User: What makes this site hard to bind? The target is a carboxymuconolactone decarboxylase family protein from Actinomycetes, with this sequence: MYRQRLDLAAVSPRAFELIAELELVLQQEGWADARLKGLVRIRVSQLNACGYHLDVHTRAALEGGETQERLNQLAGWRDSPLYSDAERAALAFAESLTQLSGFDVPDDSFGEAERLLGPYNLGNLILIVALGNARDRMYLATRAAPGSVTASERRR
The starting binder is an 83-residue minibinder: MKLEKMTLSELYSEVLDVLANSGEKIAKKEAKKIFKVIIKKLKDKGLDKEAKELEKLVKKNKLKSYFKAVKKLRKAIEKYKFD

The two are predicted to dock like this:
Amino acid sequence: MYRQRLDLAAVSPRAFELIAELELVLQQEGWADARLKGLVRIRVSQLNACGYHLDVHTRAALEGGETQERLNQLAGWRDSPLYSDAERAALAFAESLTQLSGFDVPDDSFGEAERLLGPYNLGNLILIVALGNARDRMYLATRAAPGSVTASERRR
Amino acid sequence: MKLEKMTLSELYSEVLDVLANSGEKIAKKEAKKIFKVIIKKLKDKGLDKEAKELEKLVKKNKLKSYFKAVKKLRKAIEKYKFD
């Protein structure tokens, strides 16, 4: 059974506030493709095995109009016809930046993302992936419970 | 019942967690419930000015306004050293 080890919002409230506000900024920045951003957030949390954010991001995506069919196939996106070229490039890039295999982000994943998204959207994607990884690590380290568990219940 | 038994510091943590982790629709709904309790507790402590400021921000029902309310609550907790 998972039990929260540490409540970061209680221990470091100002830092936790700034991270939460940055997430809001990245959600609302000028790149309009909320559906693509949602897929990337889910994929990052799949790769990190972060149950908390898998639950959060999946619910947010469905609320925003994402389909269950696309979410069901996301872990196998390379073998699925359900994603656009831009979505596929973003997912490949997000995987490269999350896994850092070979201690690098390869030129081909970067270049394809830059070609299909453009430099401004790619910059936004870099920040979304970086913050998604950071938040996954925060919640994994503290063993935040997935789902409807409140902060008061976590402290027990 | 759980919210009403929580301290202001605990409610601060709860509402910040809701805002950081929920989709916009859910975040607004849950944040409004939590701030209702926060505002009542501030009034019970005689902090009517702070309660009015939060009421104004909560009434807007916008994520940015809820974050402003969170910051004002943190500053009140620090200033009056609750809990």

Expert: The site is mostly helical and chemically mixed. Oily side chains such as the target's Phe16 and Leu24 sit among acids (Glu17, Glu21, Glu63) and arginines (Arg14, Arg135, Arg154, Arg155), so each binder residue has to match its immediate neighbours. The structures and outcomes discussed here are all computed from predicted interfaces; none has been measured.

User: Trial 1 combines p.Leu16Ile, p.Ala20Leu, p.Leu63Glu and p.Lys71Ser. True or false: this variant binds less tightly than the parent, the best design so far?

Expert: True; weaker binding is predicted. In the parent, Leu16 lies against the target's Phe16 and Glu17, Ala20 against its Ala20, and Leu63 against its Leu24, while Lys71 forms a salt bridge with Glu21. The variant has no reliable modelled interface. Glu63 probably suits oily Leu24 poorly, but the four effects can't be separated. The parent stays.

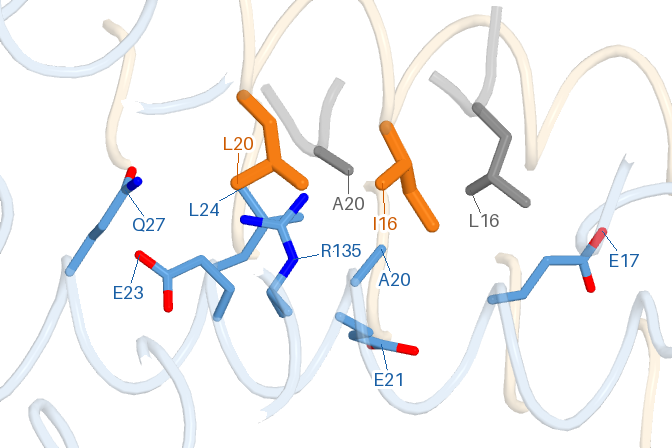
Close-up of p.Ala20Leu and p.Leu16Ile near the target's Phe16, Glu17, Ala20 and Leu24, with old side chains gray, new ones orange and target residues blue. Throughout, dashed lines are the polar contacts of just the one model drawn; the text follows the consensus of the predictions, so the two can differ.

User: Trial 2 has p.Glu10Met, p.Tyr12Phe, p.Leu16Tyr and p.Ile26Val. Does this set make a better binder?

Expert: No, a worse one is predicted. Glu10 pairs with the target's Arg155, and Tyr12 hydrogen-bonds to Glu17 and to the backbone of Pro13. Methionine has no charge for Arg155 and phenylalanine no hydroxyl, which may contribute. Leu16 changes too, and Ile26 only grazes Glu63. The new contacts can't be modelled reliably, and the parent stays.

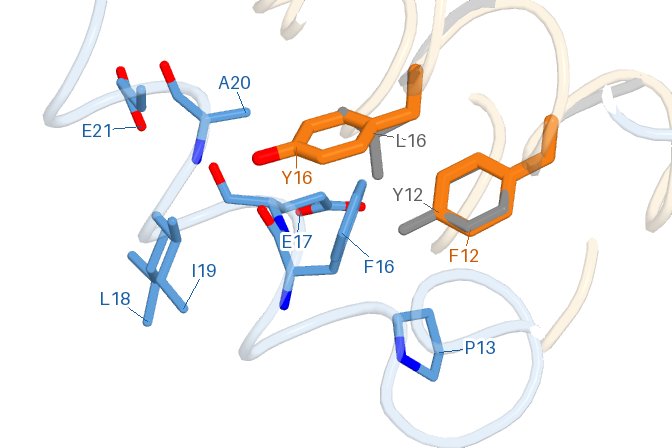
Close-up of p.Leu16Tyr and p.Tyr12Phe, laid onto the earlier design's pose, near the target's Pro13, Phe16 and Glu17.

User: Trial 3 offers p.Ser13Phe, p.Glu14Val, p.Leu16His and p.Lys25Arg. What verdict would you give it?

Expert: Unfavourable; predicted binding goes down. Ser13 sits lightly by the target's Asp7, Ala9, Ala10 and Arg155. Glu14's side chain hydrogen-bonds to the backbone of Ala151, which valine's cannot do; that may be part of the loss. Lys25 lies by Glu63, and arginine keeps its charge. No dependable interface emerges, so the parent stays.

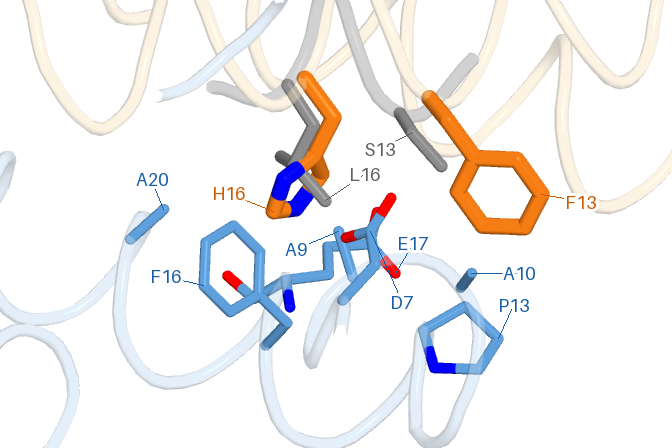
Close-up of p.Leu16His and p.Ser13Phe near the target's Ala9, Ala10, Pro13, Phe16 and Glu17.

User: Trial 4 is a single replacement, p.Asp17Val, on helix 1. Can it be regarded as beneficial for engaging the target?

Expert: Yes, it is predicted to be beneficial. Asp17 hydrogen-bonds to the target's Tyr52 and Tyr139 and pairs with Arg154. Val17 gives all that up and rests on Phe16, Ala145 and Pro146 instead. An oily side chain probably suits those nonpolar neighbours better than a charged one. Binder Ala20 also gains contact with Phe16. This variant becomes the parent.

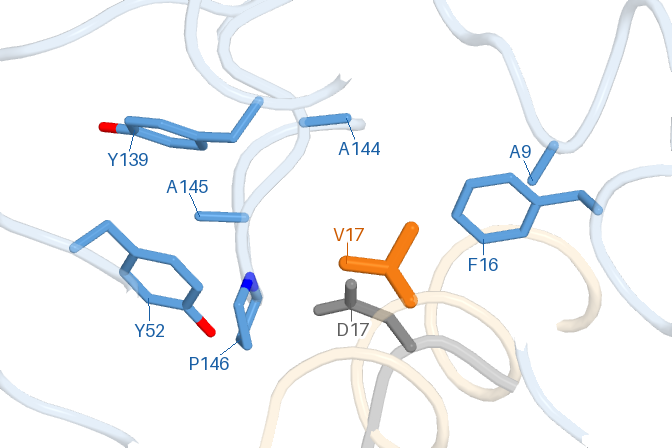
Close-up of p.Asp17Val near the target's Phe16, Tyr52, Tyr139, Ala145 and Pro146.

User: Trial 5 tests p.Glu10Asp, p.Tyr12Phe, p.Leu16Pro and p.Val17Asn. True or false: it binds less tightly than the new parent?

Expert: True, and by a large predicted margin. Glu10 now sits by the target's Val149 and Glu153, Tyr12 still bonds to Glu17, and Leu16 and Val17 both cover Phe16. Proline tends to break helices, so Pro16 may disturb helix 1 itself. No trustworthy contacts are modelled for the variant, and the parent stays.

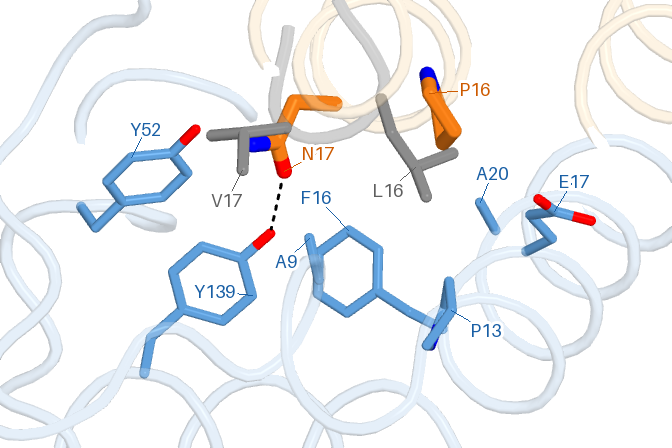
Close-up of p.Val17Asn and p.Leu16Pro near the target's Pro13, Phe16, Glu17, Tyr52 and Tyr139.

User: Trial 6 brings p.Leu16Gln, p.Asn21Asp, p.Leu63Gln and p.Phe67Asn. Does that make a better binder?

Expert: No, a far worse one by prediction. Leu16 covers the target's Phe16, Leu63 meets Leu24, and Phe67 spans Ala20, Glu21 and Leu24. Asn21 bonds to Tyr52, His53 and Arg135. Three oily side chains become polar together, which likely weakens the nonpolar contacts, though no reliable pose shows how. The parent stays.

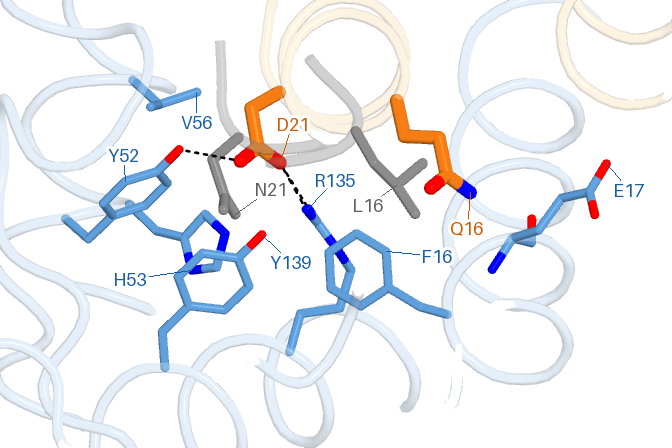
Close-up of p.Asn21Asp and p.Leu16Gln near the target's Phe16, Glu17, Tyr52, His53 and Arg135.

User: Trial 7 has p.Met6His, p.Asn21Lys, p.Phe67Val and p.Lys71Arg. What verdict would you give?

Expert: Unfavourable; predicted binding drops sharply. Met6 touches the target's Thr150, Phe67 covers Leu24, and Lys71 pairs with Glu21, a charge that arginine would keep. Lys21 brings positive charge towards Arg135, a plausible source of repulsion. The interface is not modelled with confidence, so blame stays shared and the parent stays.

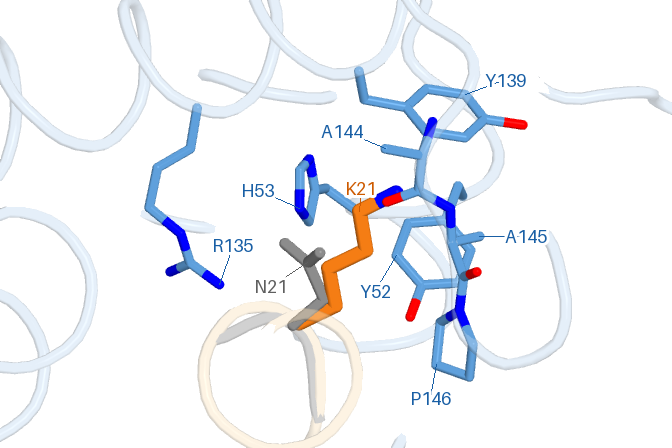
Close-up of p.Asn21Lys, laid onto the earlier design's pose, near the target's Tyr52, His53, Arg135 and Tyr139.

User: Trial 8 keeps just p.Leu16Gln and p.Asn21Asp from trial 6. Can this pair be regarded as beneficial?

Expert: No, it is predicted to be detrimental. Leu16 rests on the target's Phe16 and Glu17, and polar glutamine is probably a poorer partner for that aromatic ring. Asn21's bonds to Tyr52, His53 and Arg135 are also put at risk. No firm contacts are modelled, and the pair alone doesn't say which replacement matters. The parent stays.

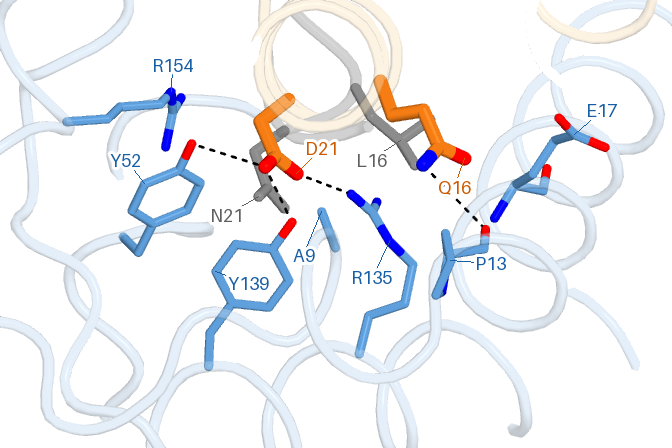
Close-up of p.Asn21Asp and p.Leu16Gln near the target's Pro13, Glu17, Tyr52, Arg135 and Tyr139.

User: Trial 9 pairs p.Glu14Lys with p.Phe67Leu. True or false: it binds less tightly than the parent?

Expert: True, by prediction. Glu14's side chain hydrogen-bonds to the target's Gly147 backbone; Lys14 only brushes Ser148 and Val149. Leu67 keeps Glu21 and Leu24 but loses Ala20, perhaps because it is smaller. The whole pose shifts, bringing binder Glu30 near the target's Glu153, so neither replacement can be blamed alone. The parent stays.

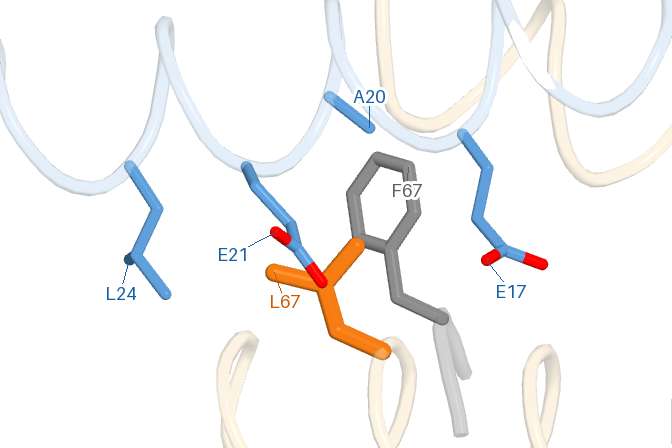
Close-up of p.Phe67Leu near the target's Glu17, Ala20, Glu21 and Leu24.

User: Trial 10 combines p.Leu16Arg, p.Val17Ala, p.Ala20Glu and p.Asn21Asp. Does it make a better binder?

Expert: No, a far worse one is predicted. Leu16, Val17 and Ala20 all touch the target's Phe16, and Ala20's backbone also bonds to Arg135. Two of those three become charged, which probably suits the oily ring badly. The modelled contacts are unreliable, and the parent stays.

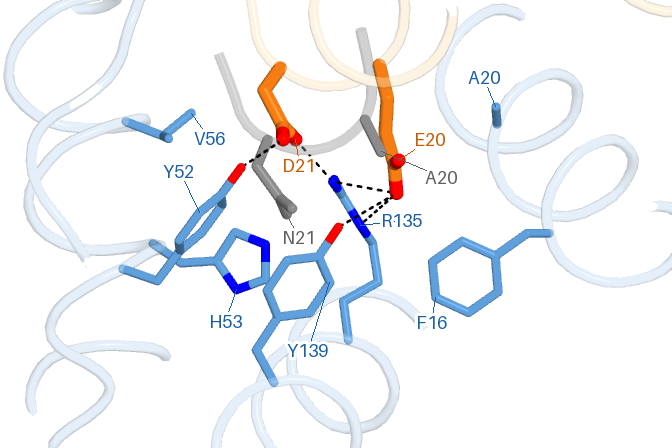
Close-up of p.Asn21Asp and p.Ala20Glu near the target's Phe16, Ala20, Tyr52, His53 and Arg135.

User: Trial 11 isolates p.Asn21Asp. What verdict would you give it?

Expert: Neutral; predicted binding is about flat. Asp21 bonds to the target's Tyr52, His53 and Tyr139 and gains a salt bridge with Arg135. Elsewhere, Ala20 loses Phe16 and Arg74 loses Arg14, which may offset the gain. Set beside trial 8, this makes p.Leu16Gln the likelier culprit there. The replacement is not carried forward.

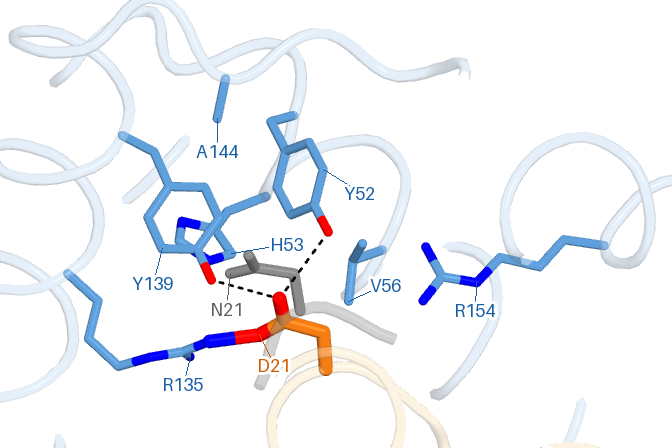
Close-up of p.Asn21Asp near the target's Tyr52, His53, Val56, Arg135 and Tyr139.

User: Trial 12 tests p.Ser13Ala, p.Glu24Thr, p.Leu63Met and p.Lys64Met. Can this set be regarded as beneficial?

Expert: Yes, strongly so by prediction. Ser13 gives up a hydrogen bond to the target's Asp7, while Ala13 sits snugly on Ala9 and Ala10, a good match in size and polarity. Glu24 had no steady partner; Thr24 reaches Arg59 and Ala60. Met63 keeps Leu24, and position 64 stays marginal. The pose shifts as well, so credit is shared. This is the new parent.

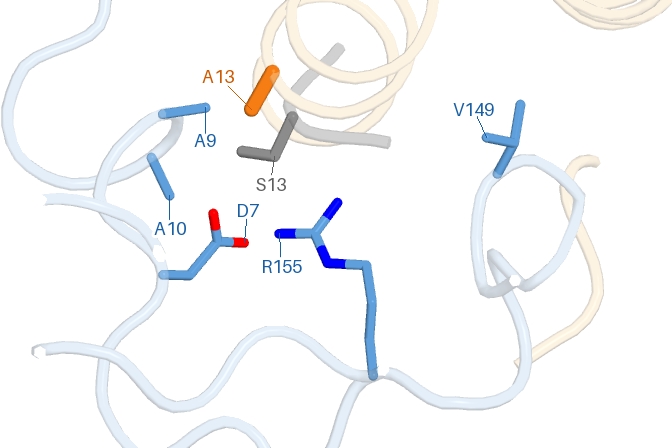
Close-up of p.Ser13Ala near the target's Asp7, Ala9, Ala10, Val149 and Arg155.

User: Trial 13 reintroduces p.Asn21Asp, now with p.Ser22Gly. True or false: it binds less tightly than the parent?

Expert: False; tighter binding is predicted. Asp21 keeps the same contacts as Asn21, with the target's Tyr52 and Val56. Gly22 loses Ser22's hydrogen bond to Gln27. Thr24 gains Glu63 and Arg74 regains contact with Glu17, but Ile26 loses Val149. These contacts don't clearly explain the improvement. Both replacements are carried forward.

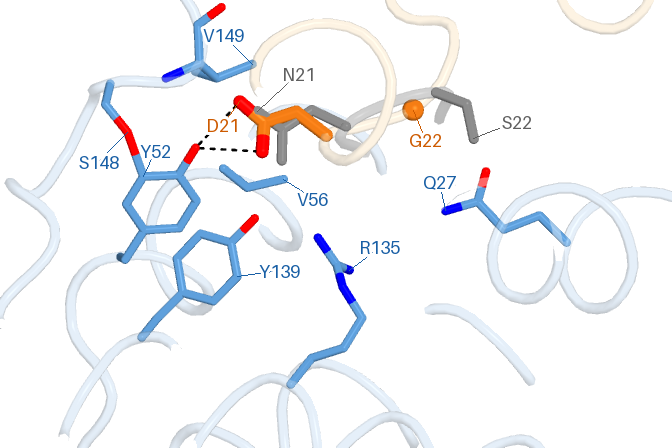
Close-up of p.Asn21Asp and p.Ser22Gly near the target's Gln27, Tyr52, Val56 and Arg135.

User: Trial 14 has p.Ala13Tyr and p.Thr24Ile. Does it make a better binder?

Expert: No, a far worse one is predicted. Tyr13 still touches the target's Ala9 and Ala10 and adds Pro13, yet its bulk may strain a spot that alanine fits. Ile24 loses Ala60 and only skims Glu63, and Lys25 loses its backbone bond to Glu63. Asp21 even gains a salt bridge with Arg135, so added contacts don't guarantee a better prediction. The parent stays.

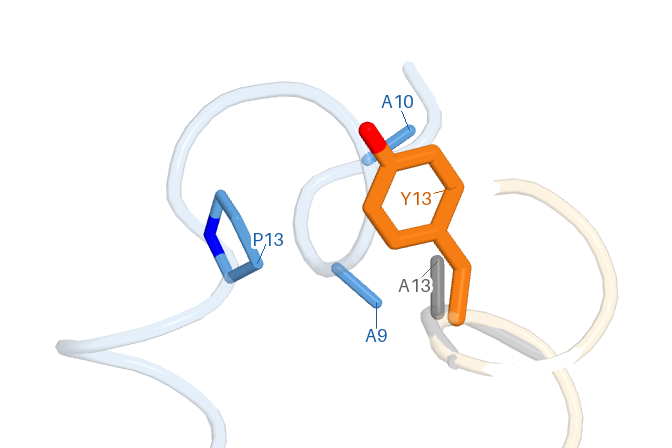
Close-up of p.Ala13Tyr near the target's Ala9, Ala10 and Pro13.

User: Trial 15 combines p.Lys62Glu, p.Phe67Leu, p.Val70Ala and p.Phe82Leu. What verdict would you give?

Expert: Favourable; predicted binding goes up. Leu67 keeps the target's Glu21 and Leu24 but loses Ala20, and Ala70 loses Glu17. Positions 62 and 82 have no steady contact before or after. Leu19 gains Leu24, and Glu30's side chain gains a bond to the Ala151 backbone. With losses elsewhere too, the contacts leave the cause open. This becomes the parent.

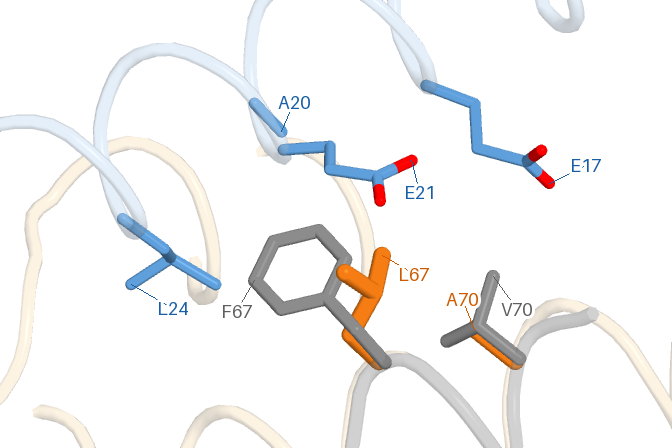
Close-up of p.Phe67Leu and p.Val70Ala near the target's Glu17, Ala20, Glu21 and Leu24.

User: Trial 16 brings p.Met1Arg, p.Glu10Gly, p.Leu16Lys and p.Ile34Ser. Can it be regarded as beneficial?

Expert: No, it is predicted to be strongly detrimental. Leu16 now covers the target's Pro13, Phe16 and Glu17, and a charged lysine probably fits that oily surface poorly. Glu10 bonds to Arg155 through its backbone, while Met1 and Ile34 make only slight contact. No reliable interface is modelled, and the parent stays.

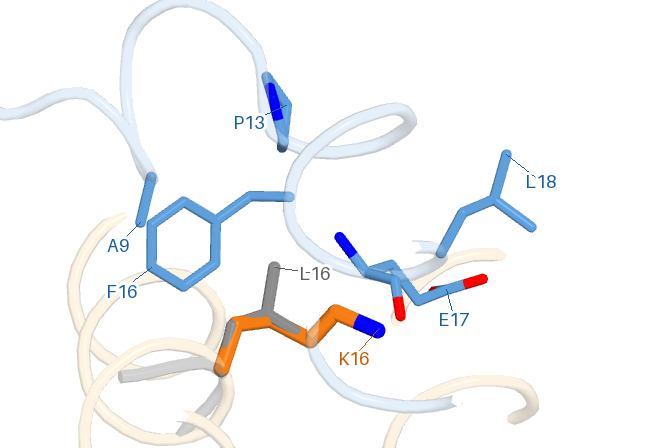
Close-up of p.Leu16Lys, laid onto the earlier design's pose, near the target's Pro13, Phe16 and Glu17.

User: Trial 17 is p.Arg74Glu alone. True or false: it binds less tightly than the parent?

Expert: True; weaker binding is predicted. Arg74 pairs with the target's Glu17, despite lying close to the like-charged Arg14. Glu74 has no steady contact, probably because its negative charge is repelled by Glu17. The parent stays.

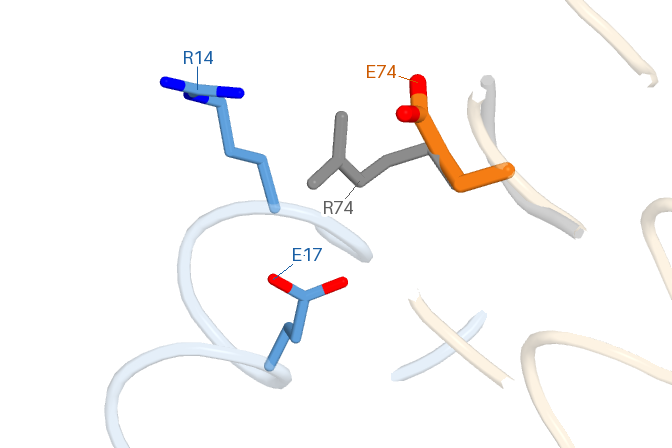
Close-up of p.Arg74Glu near the target's Arg14 and Glu17.

User: Which design is the overall best?

Expert: The one from trial 15, predicted to bind far better than the start: MKLEKMTLSELYAEVLVVLADGGTKIAKKEAKKIFKVIIKKLKDKGLDKEAKELEKLVKKNEMMSYLKAAKKLRKAIEKYKLD

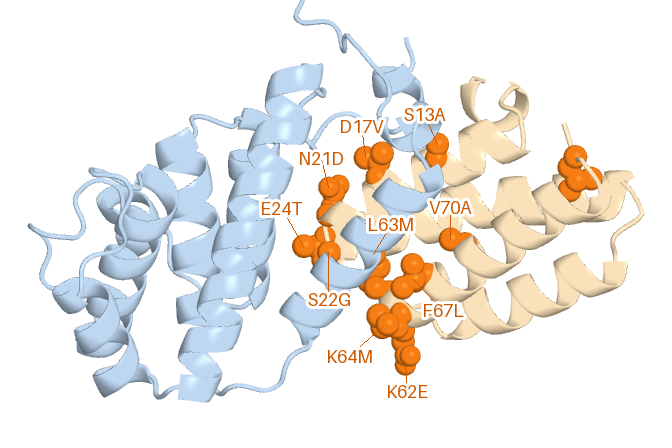
The whole final complex, with the target pale blue, the binder pale orange and the side chains that differ from the start shown as orange spheres.

User: So what does this target want from a binder?

Expert: The predictions favor an oily centre on helix 1. Val17 beats aspartate in a direct test beside the target's Phe16. Leu16 is best kept: every set that replaces it does worse, though it is never tested alone. Position 13 favors small alanine on Ala9 and Ala10; sets with phenylalanine or tyrosine there fail.

Helix 4 favors leucine or methionine at 63 and leucine at 67, facing Leu24. Leu67 appears in both a weaker and a stronger set, so its own effect is unsettled.

Around that centre, charge should oppose charge. Arg74 for Glu17 has direct support; Lys71 for Glu21 is plausible but untested alone. Keeping Tyr12, with its bond to Glu17, and Glu14, near Arg154 and Arg155, also looks prudent. Position 21 accepts asparagine or aspartate near Tyr52, whereas lysine appears only in a failing set.

Avoid polar or charged side chains against Phe16 and Leu24, proline within helix 1, bulk at position 13 and negative charge facing Glu17.